A tryptophan on a β-strand gives this target its most distinctive surface: a broad, flat, aromatic side chain that a binder can cover with greasy groups of its own. The target is an RHS repeat domain-containing protein from *Escherichia coli*, and the binder is a nanobody, a single antibody domain that makes contact mainly through three loops, CDR1 to CDR3. Residues are numbered straight along each chain, not by an antibody scheme.

Target sequence: DPLQQNTRYQYDRHGQVVQITDARGGNKYLQWNEDGQLTRHTDCSGSQTTWFYDERTRLIRMTDAQSHSTRYGYDDNGHLVEVILADGRTAHYQPDAAG

Starting nanobody: QVQLVESGGGLVQAGGSLRLACIASGRAFLLLTMAWFRQAPGKEREFVAAIRWSGGRTYYGESVKGRFTISRDNAKNTVYLQMNRLKPEDTAVYFCAAMRFDIDLVSHPPLYAFWGQGTQVTVSS

Folding the sequences together gives this model.
């Protein structure tokens, strides 16, 4: 059982994966915005995760199937510097040596 | 765009260890699920390990669980794969890959937009 031999992918006209079917026929669905960014995943049970982007096409929020949101913060150079979990825990990141 | 450069591959005796590194370059990552895949001659590409940006959750292929550890150093934009107790079956080209999305679908190569050129790992008996 190489799972990938039994896994099937369907694509939209832009080559983006919109459906993944596992060996048992379970389906997962993916939706994409006009900029080619993932906006929604629906798993086999119908549970949905949603991603939100700002005007500069940066990921700013992810909301899971339990309505818990993770938020993403950026510095003035567009580098990710902060991830805020639904329970308030925060991870901080420093830009690499180039930024 | 993101460029990925692997290093650390080489020849090692069975039972030995290697550490691979993958350095990401370009602008800061917006999505940071990083993964390693490998491909041996005549075989399909195999998922090895992944690490999500959010929460740092890690995932491993069944054949490497307990022997390989993925980690990341976000200050250096680097992901590591520590490979212990190497077996001849681990011989492959190892590819670093990145997905702009922070989701559990880590073992599906078509979701990865960015790939390195690969580094050869050879494990001799």
């Amino acid at each position: 059982d190489p799972l990938q031999q039994n896994t099937r992918y369907q694509y939209d006209r832009h080559g983006q994966v919109v459906q993944i079917t596992d060996a048992r026929g379970g389906n997962k669905y993916l939706q994409w915005n006009e900029d080619g960014q993932l906006t929604r995943h629906t798993d086999c049970s119908g549970s949905q995760t949603t991603w939100f982007y700002d005007e500069r096409t940066r990921l700013i929020r992810m909301t899971d199937a339990q309505s818990h949101s993770t938020r993403y913060g950026y510095d003035d150079n567009g580098h990710l510097v902060e991830v805020i979990l639904a329970d308030g825990r925060t991870a901080h990141y420093q830009p690499d040596a180039a930024g | 765009q993101v460029q990925l450069v692997e290093s650390g591959g080489g020849l090692v005796q069975a039972g030995g260890s290697l550490r691979l590194a993958c350095i990401a370059s370009g602008r800061a990552f917006l999505l940071l699920t990083m993964a390693w895949f490998r491909q041996a001659p005549g075989k399909e590409r195999e998922f090895v390990a992944a690490i999500r940006w959010s929460g740092g959750r890690t995932y491993y292929g069944e054949s490497v669980k307990g022997r390989f550890t993925i980690s990341r150093d976000n200050a250096k934009n680097t992901v590591y794969l520590q490979m212990n107790r190497l077996k001849p079956e681990d011989t492959a080209v190892y590819f670093c890959a990145a997905m702009r999305f922070d989701i559990d679908l880590v073992s599906h190569p078509p979701l990865y937009a960015f790939w390195g050129q690969g580094t050869q790992v050879t494990v001799s008996s």

The tryptophan is the target's W32. In the starting model the binder's F101 packs on it and on the target's L38. Elsewhere in CDR3, I103 packs on L38 and W51, L105 on K28 and H41, P110 on Y9, and L111 on V17, while H108 hydrogen-bonds to Y9 and packs on Y9 and I20. From CDR1, R27 hydrogen-bonds to the backbone of N77; from CDR2, W53 packs on Y93. All the structures and outcomes here are computed, and no experiment stands behind them.

Each candidate below changes the baseline, meaning the best design so far.

### Trial 1: R100T

This edit replaces a long, positively charged CDR3 side chain with a short, neutral one. It seems that the R100T variant binds the target less strongly than the baseline, by prediction, so the baseline stays. Neither R100 nor T100 holds a steady contact with the target. Around them, F29 gains packing on H79 and D102 gains a hydrogen bond to Y72, while R27 loses its bond to N77. These contacts do not clearly explain the result.

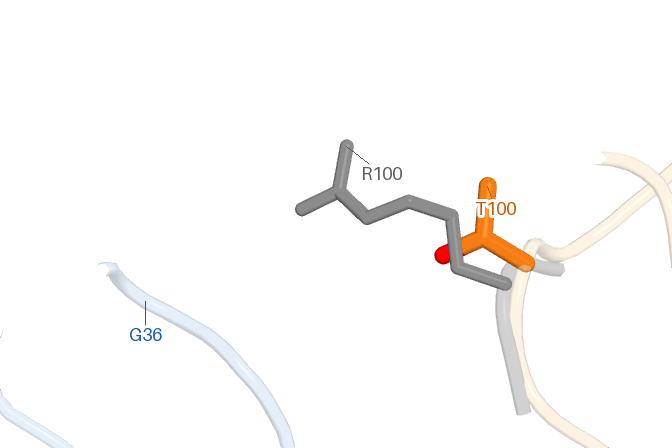
R100T, with the old side chain in gray, the new one in orange and the target's G36 in blue. Throughout, dashed lines are the polar contacts of just the one model drawn; the text follows the consensus of the predictions, so the two can differ.

### Trial 2: S107P and A113K

Both edits are in CDR3: a proline replaces a small polar serine, and a charged lysine replaces a small alanine. In this variant, the predicted interaction with the target is preserved, at about the baseline's level, and the baseline is kept. S107 makes only slight contact with the target's Q4, whereas P107 forms a hydrogen bond to Q4 through its own backbone. Position 113 has no steady contact before or after. R27 again loses its bond to N77, which may offset the gain at Q4.

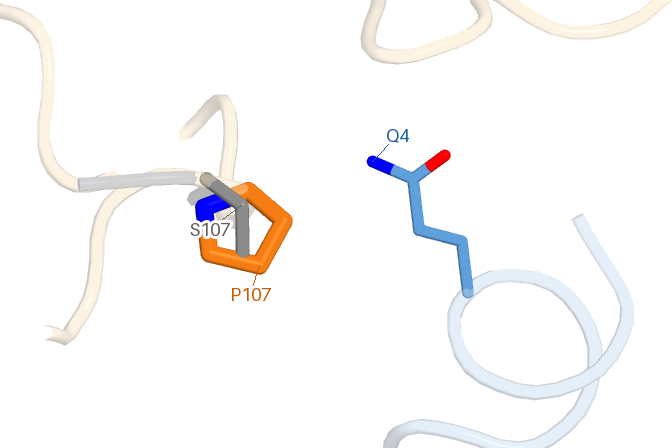
S107P beside the target's Q4.

### Trial 3: I103T and A113K

The lysine at 113 returns, now with a threonine in place of the greasy I103. The interface with the target after these edits is plausibly more stable, according to the model, and this candidate becomes the baseline. I103 packs on L38 and W51; T103 only grazes W51. Yet its neighbor D102 gains a backbone hydrogen bond to W51 and a hydrogen bond to Y72, and L111 adds packing on W32. Perhaps the smaller threonine lets the loop settle closer. K113 touches nothing steadily, but the edits came together, so the credit stays shared. The bond from R27 to N77 is lost here too, so it seems dispensable.

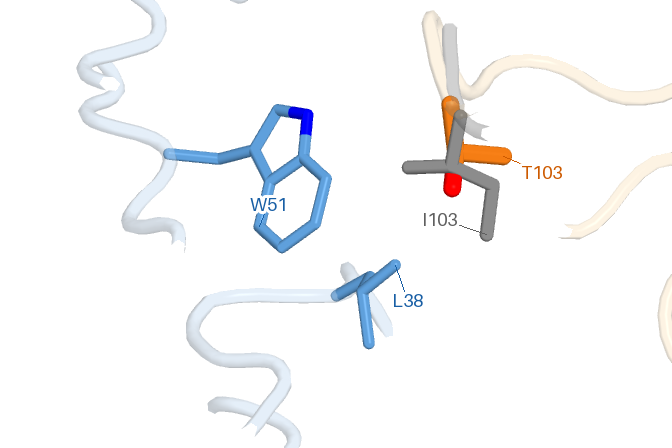
I103T beside the target's L38 and W51.

### Trial 4: F101I and T103E

Here the aromatic F101 becomes a smaller aliphatic residue, and the new T103 becomes a negatively charged glutamate. The computed verdict on this variant is strongly destabilizing for binding, and the baseline stands. In the baseline, F101 packs on W32, Q37 and L38, and T103 lightly touches W51. The variant has no pose reliable enough to read new contacts from. Losing the aromatic ring and placing a charge near W51 could each do harm, and this pair cannot separate them.

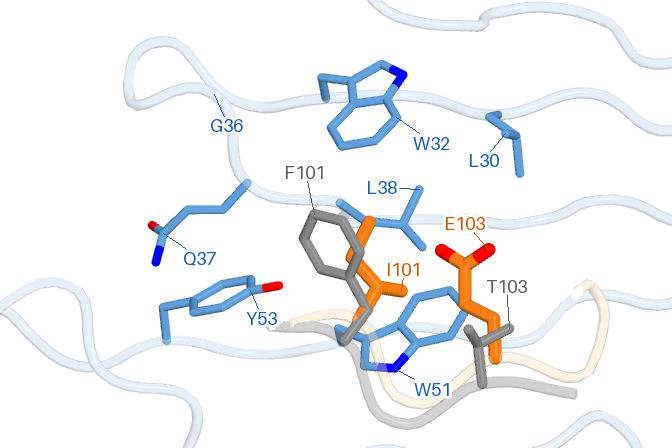
F101I and T103E, laid onto the earlier design's pose, near the target's W32, L38 and W51.

### Trial 5: D102I

This edit swaps the acidic D102 for a greasy, branched isoleucine. It seems that the D102I variant binds the target far less strongly than the baseline, by prediction; the baseline is unchanged. D102 makes a backbone hydrogen bond to W51, and also hydrogen-bonds to and packs on Y72. I102 keeps the backbone bond and the packing, and adds L59, but isoleucine's side chain cannot hydrogen-bond, so the link to Y72 goes. The pose shifts as well, and N74 loses Y93 while F101 loses Q37. The lost polar link is a likely part of the cost.

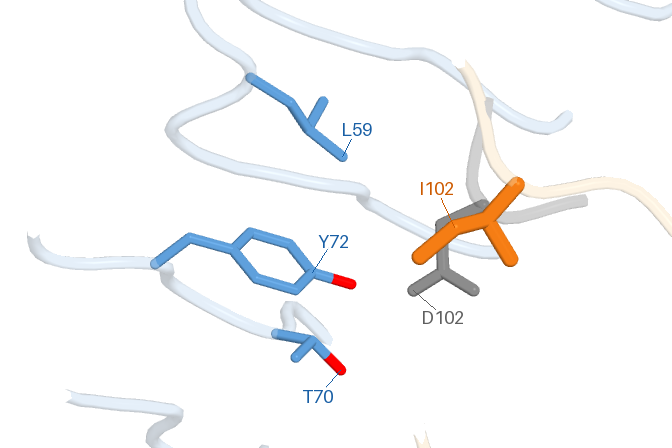
D102I among the target's L59, T70 and Y72.

### Trial 6: L32W and L105Q

A bulky tryptophan enters CDR1 at position 32, and a polar glutamine replaces the greasy L105 in CDR3. In this variant, the predicted interaction with the target is greatly weakened, so neither edit is carried forward. That is not obvious from the contacts. L32 only brushes L59 and L80, while W32 of the binder packs on L59, Y72 and L80. Q105 keeps the packing of L105 on K28 and H41 and adds a hydrogen bond to K28. Against this, N74 loses Y93 and F101 loses Q37. The contacts do not account for so large a drop, or show which edit is to blame.

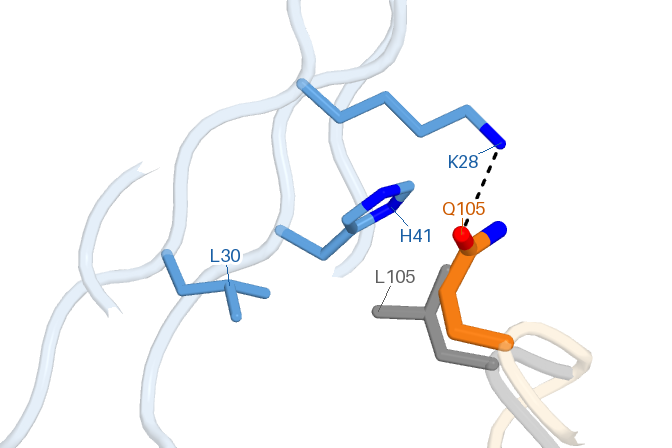
L105Q beside the target's K28, L30 and H41.

### Trial 7: F29R

In CDR1, a flat aromatic ring gives way to a long, charged arginine. The interface with the target after F29R is plausibly less stable, in the model's estimate, and the baseline remains. F29 packs on G78 and H79. R29 stays on H79 and hydrogen-bonds to the backbone of L80 and Q94, yet these new bonds do not rescue the candidate. One possible reason is that a charged side chain pays a price for giving up water at an interface.

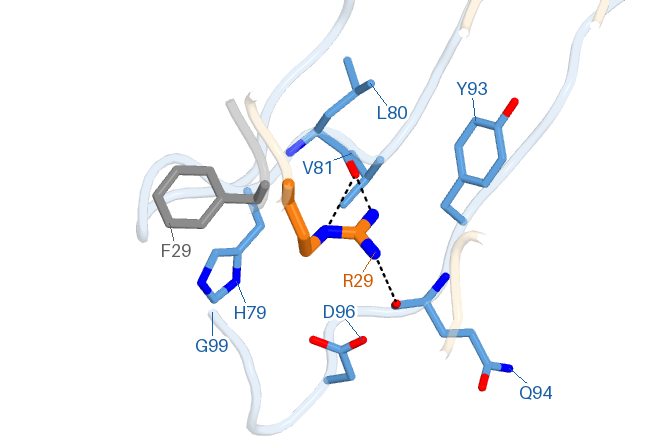
F29R near the target's H79, L80 and Q94.

### Trial 8: L111Y

Near the end of CDR3, this edit replaces a compact, greasy leucine with a larger tyrosine that carries a hydroxyl. The variant's computed verdict is strongly destabilizing for binding, and L111 stays. In the baseline, L111 packs on V17 and W32. With Y111 the model settles on no trustworthy pose, so its contacts cannot be compared. The tyrosine may simply be too large for the space the leucine fills.

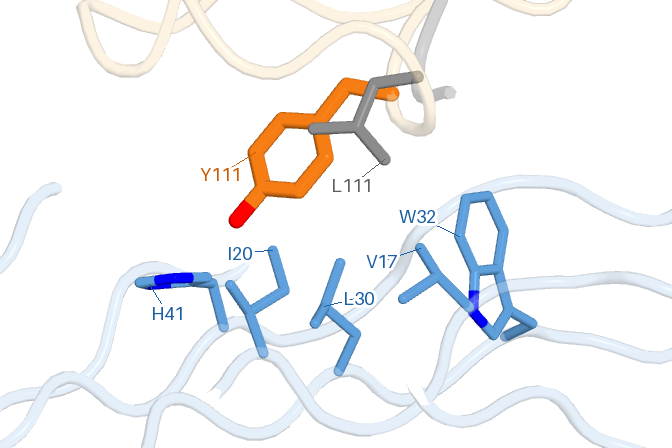
L111Y near the target's V17, I20 and W32.

### Trial 9: D102L

Position 102 is tested again, this time with leucine, greasy like isoleucine but branched differently. It seems that the D102L variant binds the target less strongly than the baseline, as predicted, though the drop is smaller than with D102I. The baseline holds. L102 keeps the backbone hydrogen bond to W51 and the packing on Y72, but loses the hydrogen bond to Y72, and N74 loses Y93. As with isoleucine, a side chain that cannot hydrogen-bond probably explains part of the loss.

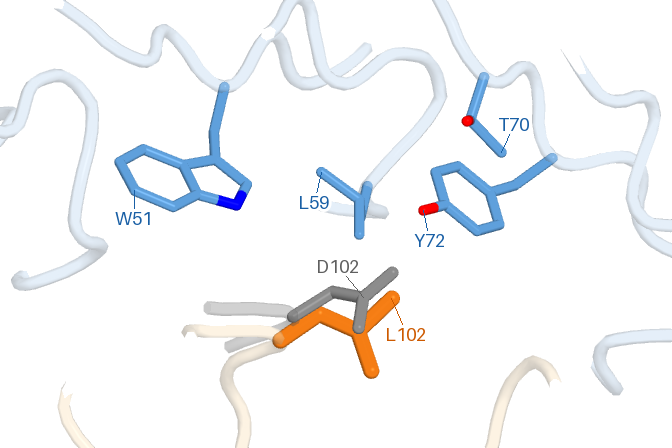
D102L among the target's W51, L59 and Y72.

### Trial 10: G26R and G55Q

Two glycines, one in CDR1 and one in CDR2, gain long polar side chains. In this variant, the interaction with the target is preserved, by prediction, and the baseline is retained. G26 sits lightly against the target's G99, and R26 makes no steady contact. G55 has a slight touch on L85, on which Q55 packs. That added contact brings no visible benefit, perhaps because both positions lie at the margin of the interface.

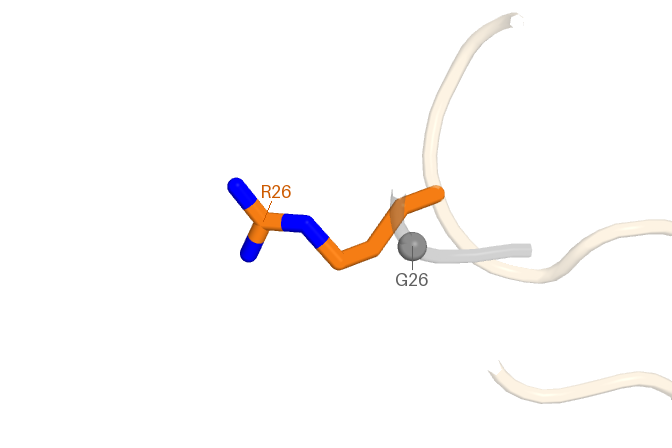
G26R, with no target residue close enough to be drawn.

### Trial 11: F29Y and P110S

This candidate adds a hydroxyl to the CDR1 ring at 29 and replaces the CDR3 proline at 110 with a small polar serine. The interface with the target after both edits is plausibly much less stable, the model suggests, and the baseline is untouched. F29 packs on G78 and H79; Y29 has no steady contact. P110 packs on Y9, and S110 does so too, with an added hydrogen bond to Y11. The lost packing at 29 may contribute, but the effect of the serine cannot be separated from it.

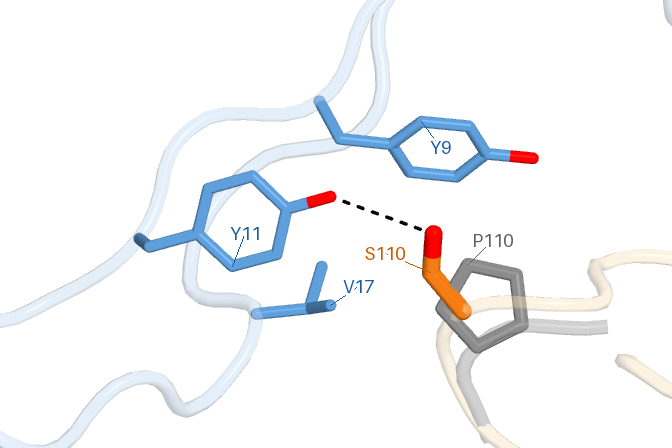
P110S near the target's Y9, Y11 and V17.

### Trial 12: D102S

Serine now replaces D102, keeping some polarity but losing the charge and some length. The variant's verdict, again only computed, is strongly destabilizing for binding, and D102 is kept. The backbone hydrogen bond to W51 survives, but S102 neither hydrogen-bonds to Y72 nor packs on it, and W53 loses V83. Serine is probably too short to replace what the aspartate does at Y72.

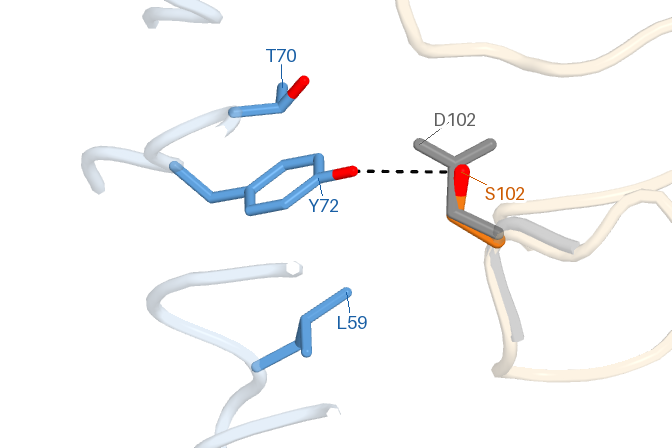
D102S among the target's L59, T70 and Y72.

### Trial 13: S54V and D102I

The isoleucine at 102 returns, paired with a CDR2 edit that turns a small polar serine into a greasy valine. It seems that this variant binds the target far less strongly than the baseline, by prediction, and the baseline stays. S54 lightly touches T70, V83 and L85, while V54 packs on Y72, L80 and V83. I102 again packs on L59 and Y72 without the hydrogen bond to Y72. The pose shifts, W53 loses V83 and Y93, and N74 loses Y93. The outcome fits that of D102I alone, and the added valine does not visibly repair it.

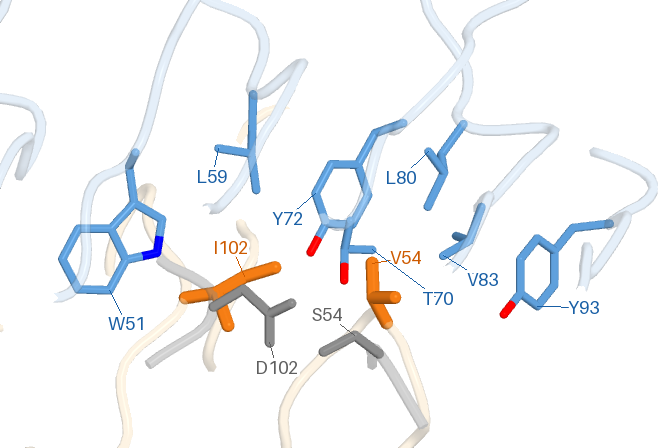
S54V and D102I among the target's L59, Y72 and V83.

### Trial 14: S54F

Position 54 is now changed alone, to a large aromatic phenylalanine. In the S54F variant, the interaction with the target is weakened, according to the prediction, and S54 remains. F54 packs on Y72, V83, L85 and Y93, far more than the serine touches, and P110 gains V17. The one listed loss is W53's packing on V83. The bulky ring may crowd its neighbor W53, though the contacts alone would not forecast a poorer candidate.

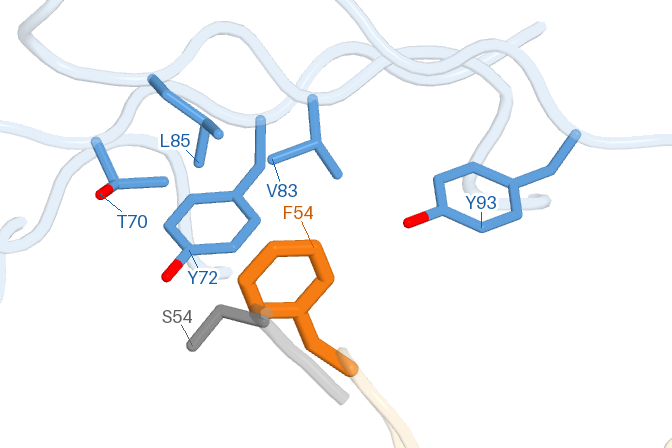
S54F among the target's Y72, V83, L85 and Y93.

### Trial 15: F101W and L111T

Both edits strike the greasy part of CDR3: the ring at 101 grows, and the leucine at 111 becomes a smaller, more polar threonine. The interface with the target after these edits is plausibly far less stable, in the model, and the baseline carries on. W101 keeps W32 and L38 but loses Q37. L111 packs on V17 and W32, whereas T111 only skims V17, I20 and L30. The pose shifts, W53 loses L80, and D102 loses its backbone bond to W51. Reduced greasy packing at 111 is a plausible factor, but the tryptophan may share the blame.

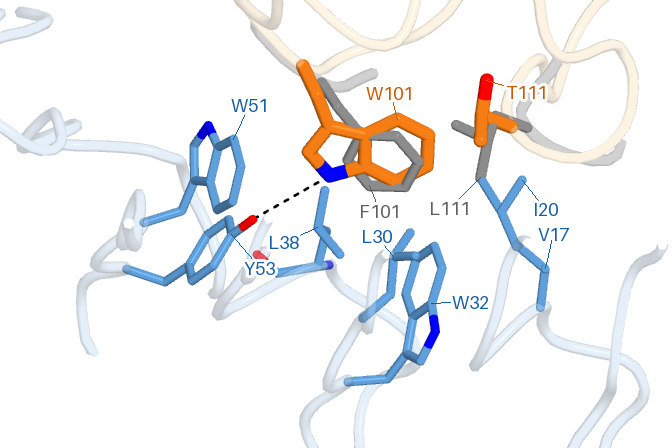
F101W and L111T near the target's V17, W32 and L38.

### Trial 16: S107P

The proline from Trial 2 is tried again, now on a baseline that carries T103 and K113. The computed verdict on S107P is stabilizing for binding, and this candidate becomes the baseline. P107 again makes a backbone hydrogen bond to Q4, where S107 only grazes it. L30 gains Y93, L31 gains L80 and W53 gains L59, while W53 loses V83 and Y93, and N74 loses Y93. Proline stiffens a chain, which may help hold the loop in a useful shape. The same bond to Q4 brought no net gain beside I103, so the benefit seems to depend on the surroundings.

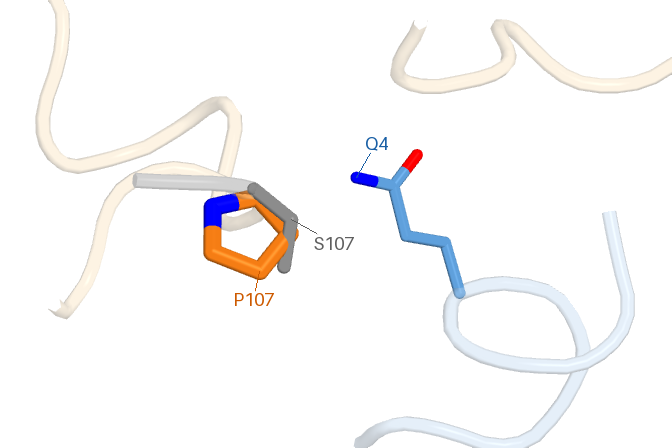
S107P beside the target's Q4, in the later baseline.

### Trial 17: L31F

In CDR1, an aliphatic leucine becomes a larger aromatic phenylalanine. It seems that the L31F variant binds the target far less strongly than the baseline, as modelled, so the leucine stays. L31 packs on L80, while F31 packs on Y74 instead. The larger ring probably does not fit where the leucine sits.

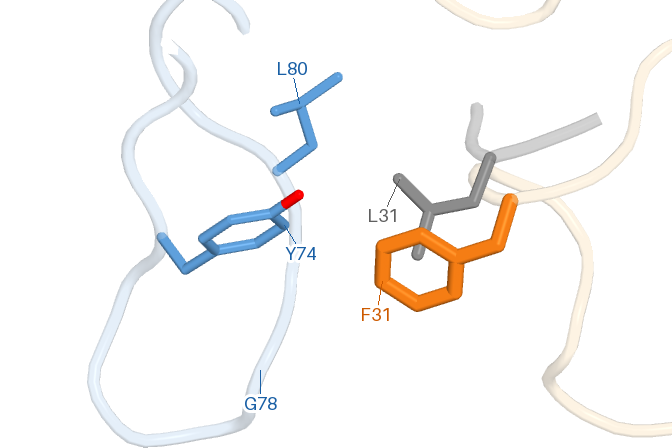
L31F near the target's Y74, G78 and L80.

### Trial 18: H108T

The last edit replaces the aromatic, polar H108 of CDR3 with a small threonine. In the H108T variant, the predicted interaction with the target is greatly weakened, and H108 is kept. H108 hydrogen-bonds to Y9 and packs on Y9 and I20; T108 keeps only I20. The pose shifts: W53 and N74 gain Y93, but L30 loses Y93, L31 loses L80 and W53 loses L59. Threonine has no ring to lay against Y9, a likely part of the loss.

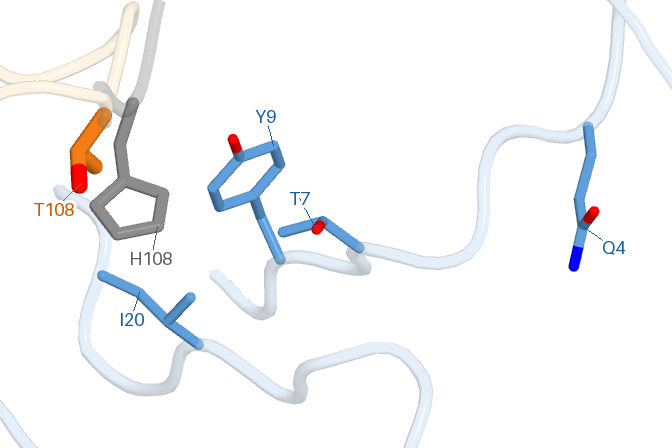
H108T near the target's Y9 and I20.

### What this target wants from a binder

The overall best is the S107P candidate from Trial 16, which differs from the start by I103T, S107P and A113K and is predicted to bind far better.

Final nanobody: QVQLVESGGGLVQAGGSLRLACIASGRAFLLLTMAWFRQAPGKEREFVAAIRWSGGRTYYGESVKGRFTISRDNAKNTVYLQMNRLKPEDTAVYFCAAMRFDTDLVPHPPLYKFWGQGTQVTVSS

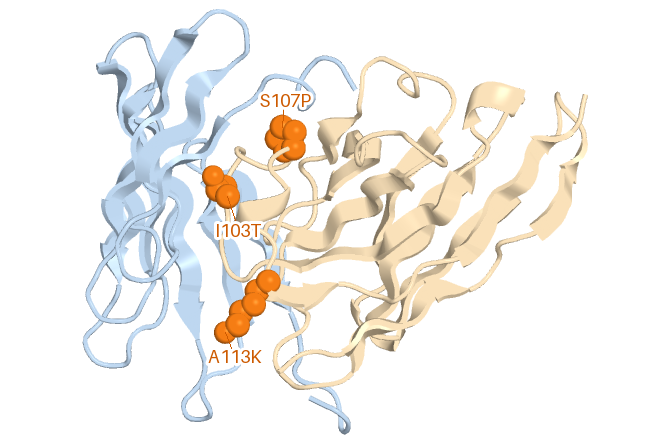
The whole final complex, with the target in pale blue, the binder in pale orange and the side chains that differ from the start as orange spheres.

The predictions favor a CDR3 that mixes greasy and polar contacts. Position 102 carries the clearest lesson: an acid suits Y72, and isoleucine, leucine and serine all lose its hydrogen bond and fare worse. Position 108 favors histidine, which can both pack on Y9 and hydrogen-bond to it. Position 111 favors leucine against V17 and W32; tyrosine alone fares far worse, and threonine does too, though only alongside F101W. An aromatic residue at 101 suits W32 and L38, with phenylalanine the safest choice, but both of its replacements came with other edits.

At 103, a small threonine seems to suit the loop better than isoleucine, with the caveat that A113K arrived with it; glutamate there is doubtful. Proline at 107 is favored once T103 and K113 are in place. In CDR1, leucine at 31 fits L80 better than phenylalanine does, and F29 is best left alone. In CDR2, a small serine at 54 is preferred to a bulky ring.

What to avoid is adding size or contacts for their own sake. S54F and F29R both gain contacts and are still predicted to bind less well, so a new contact is worth having only if the contacts around it survive.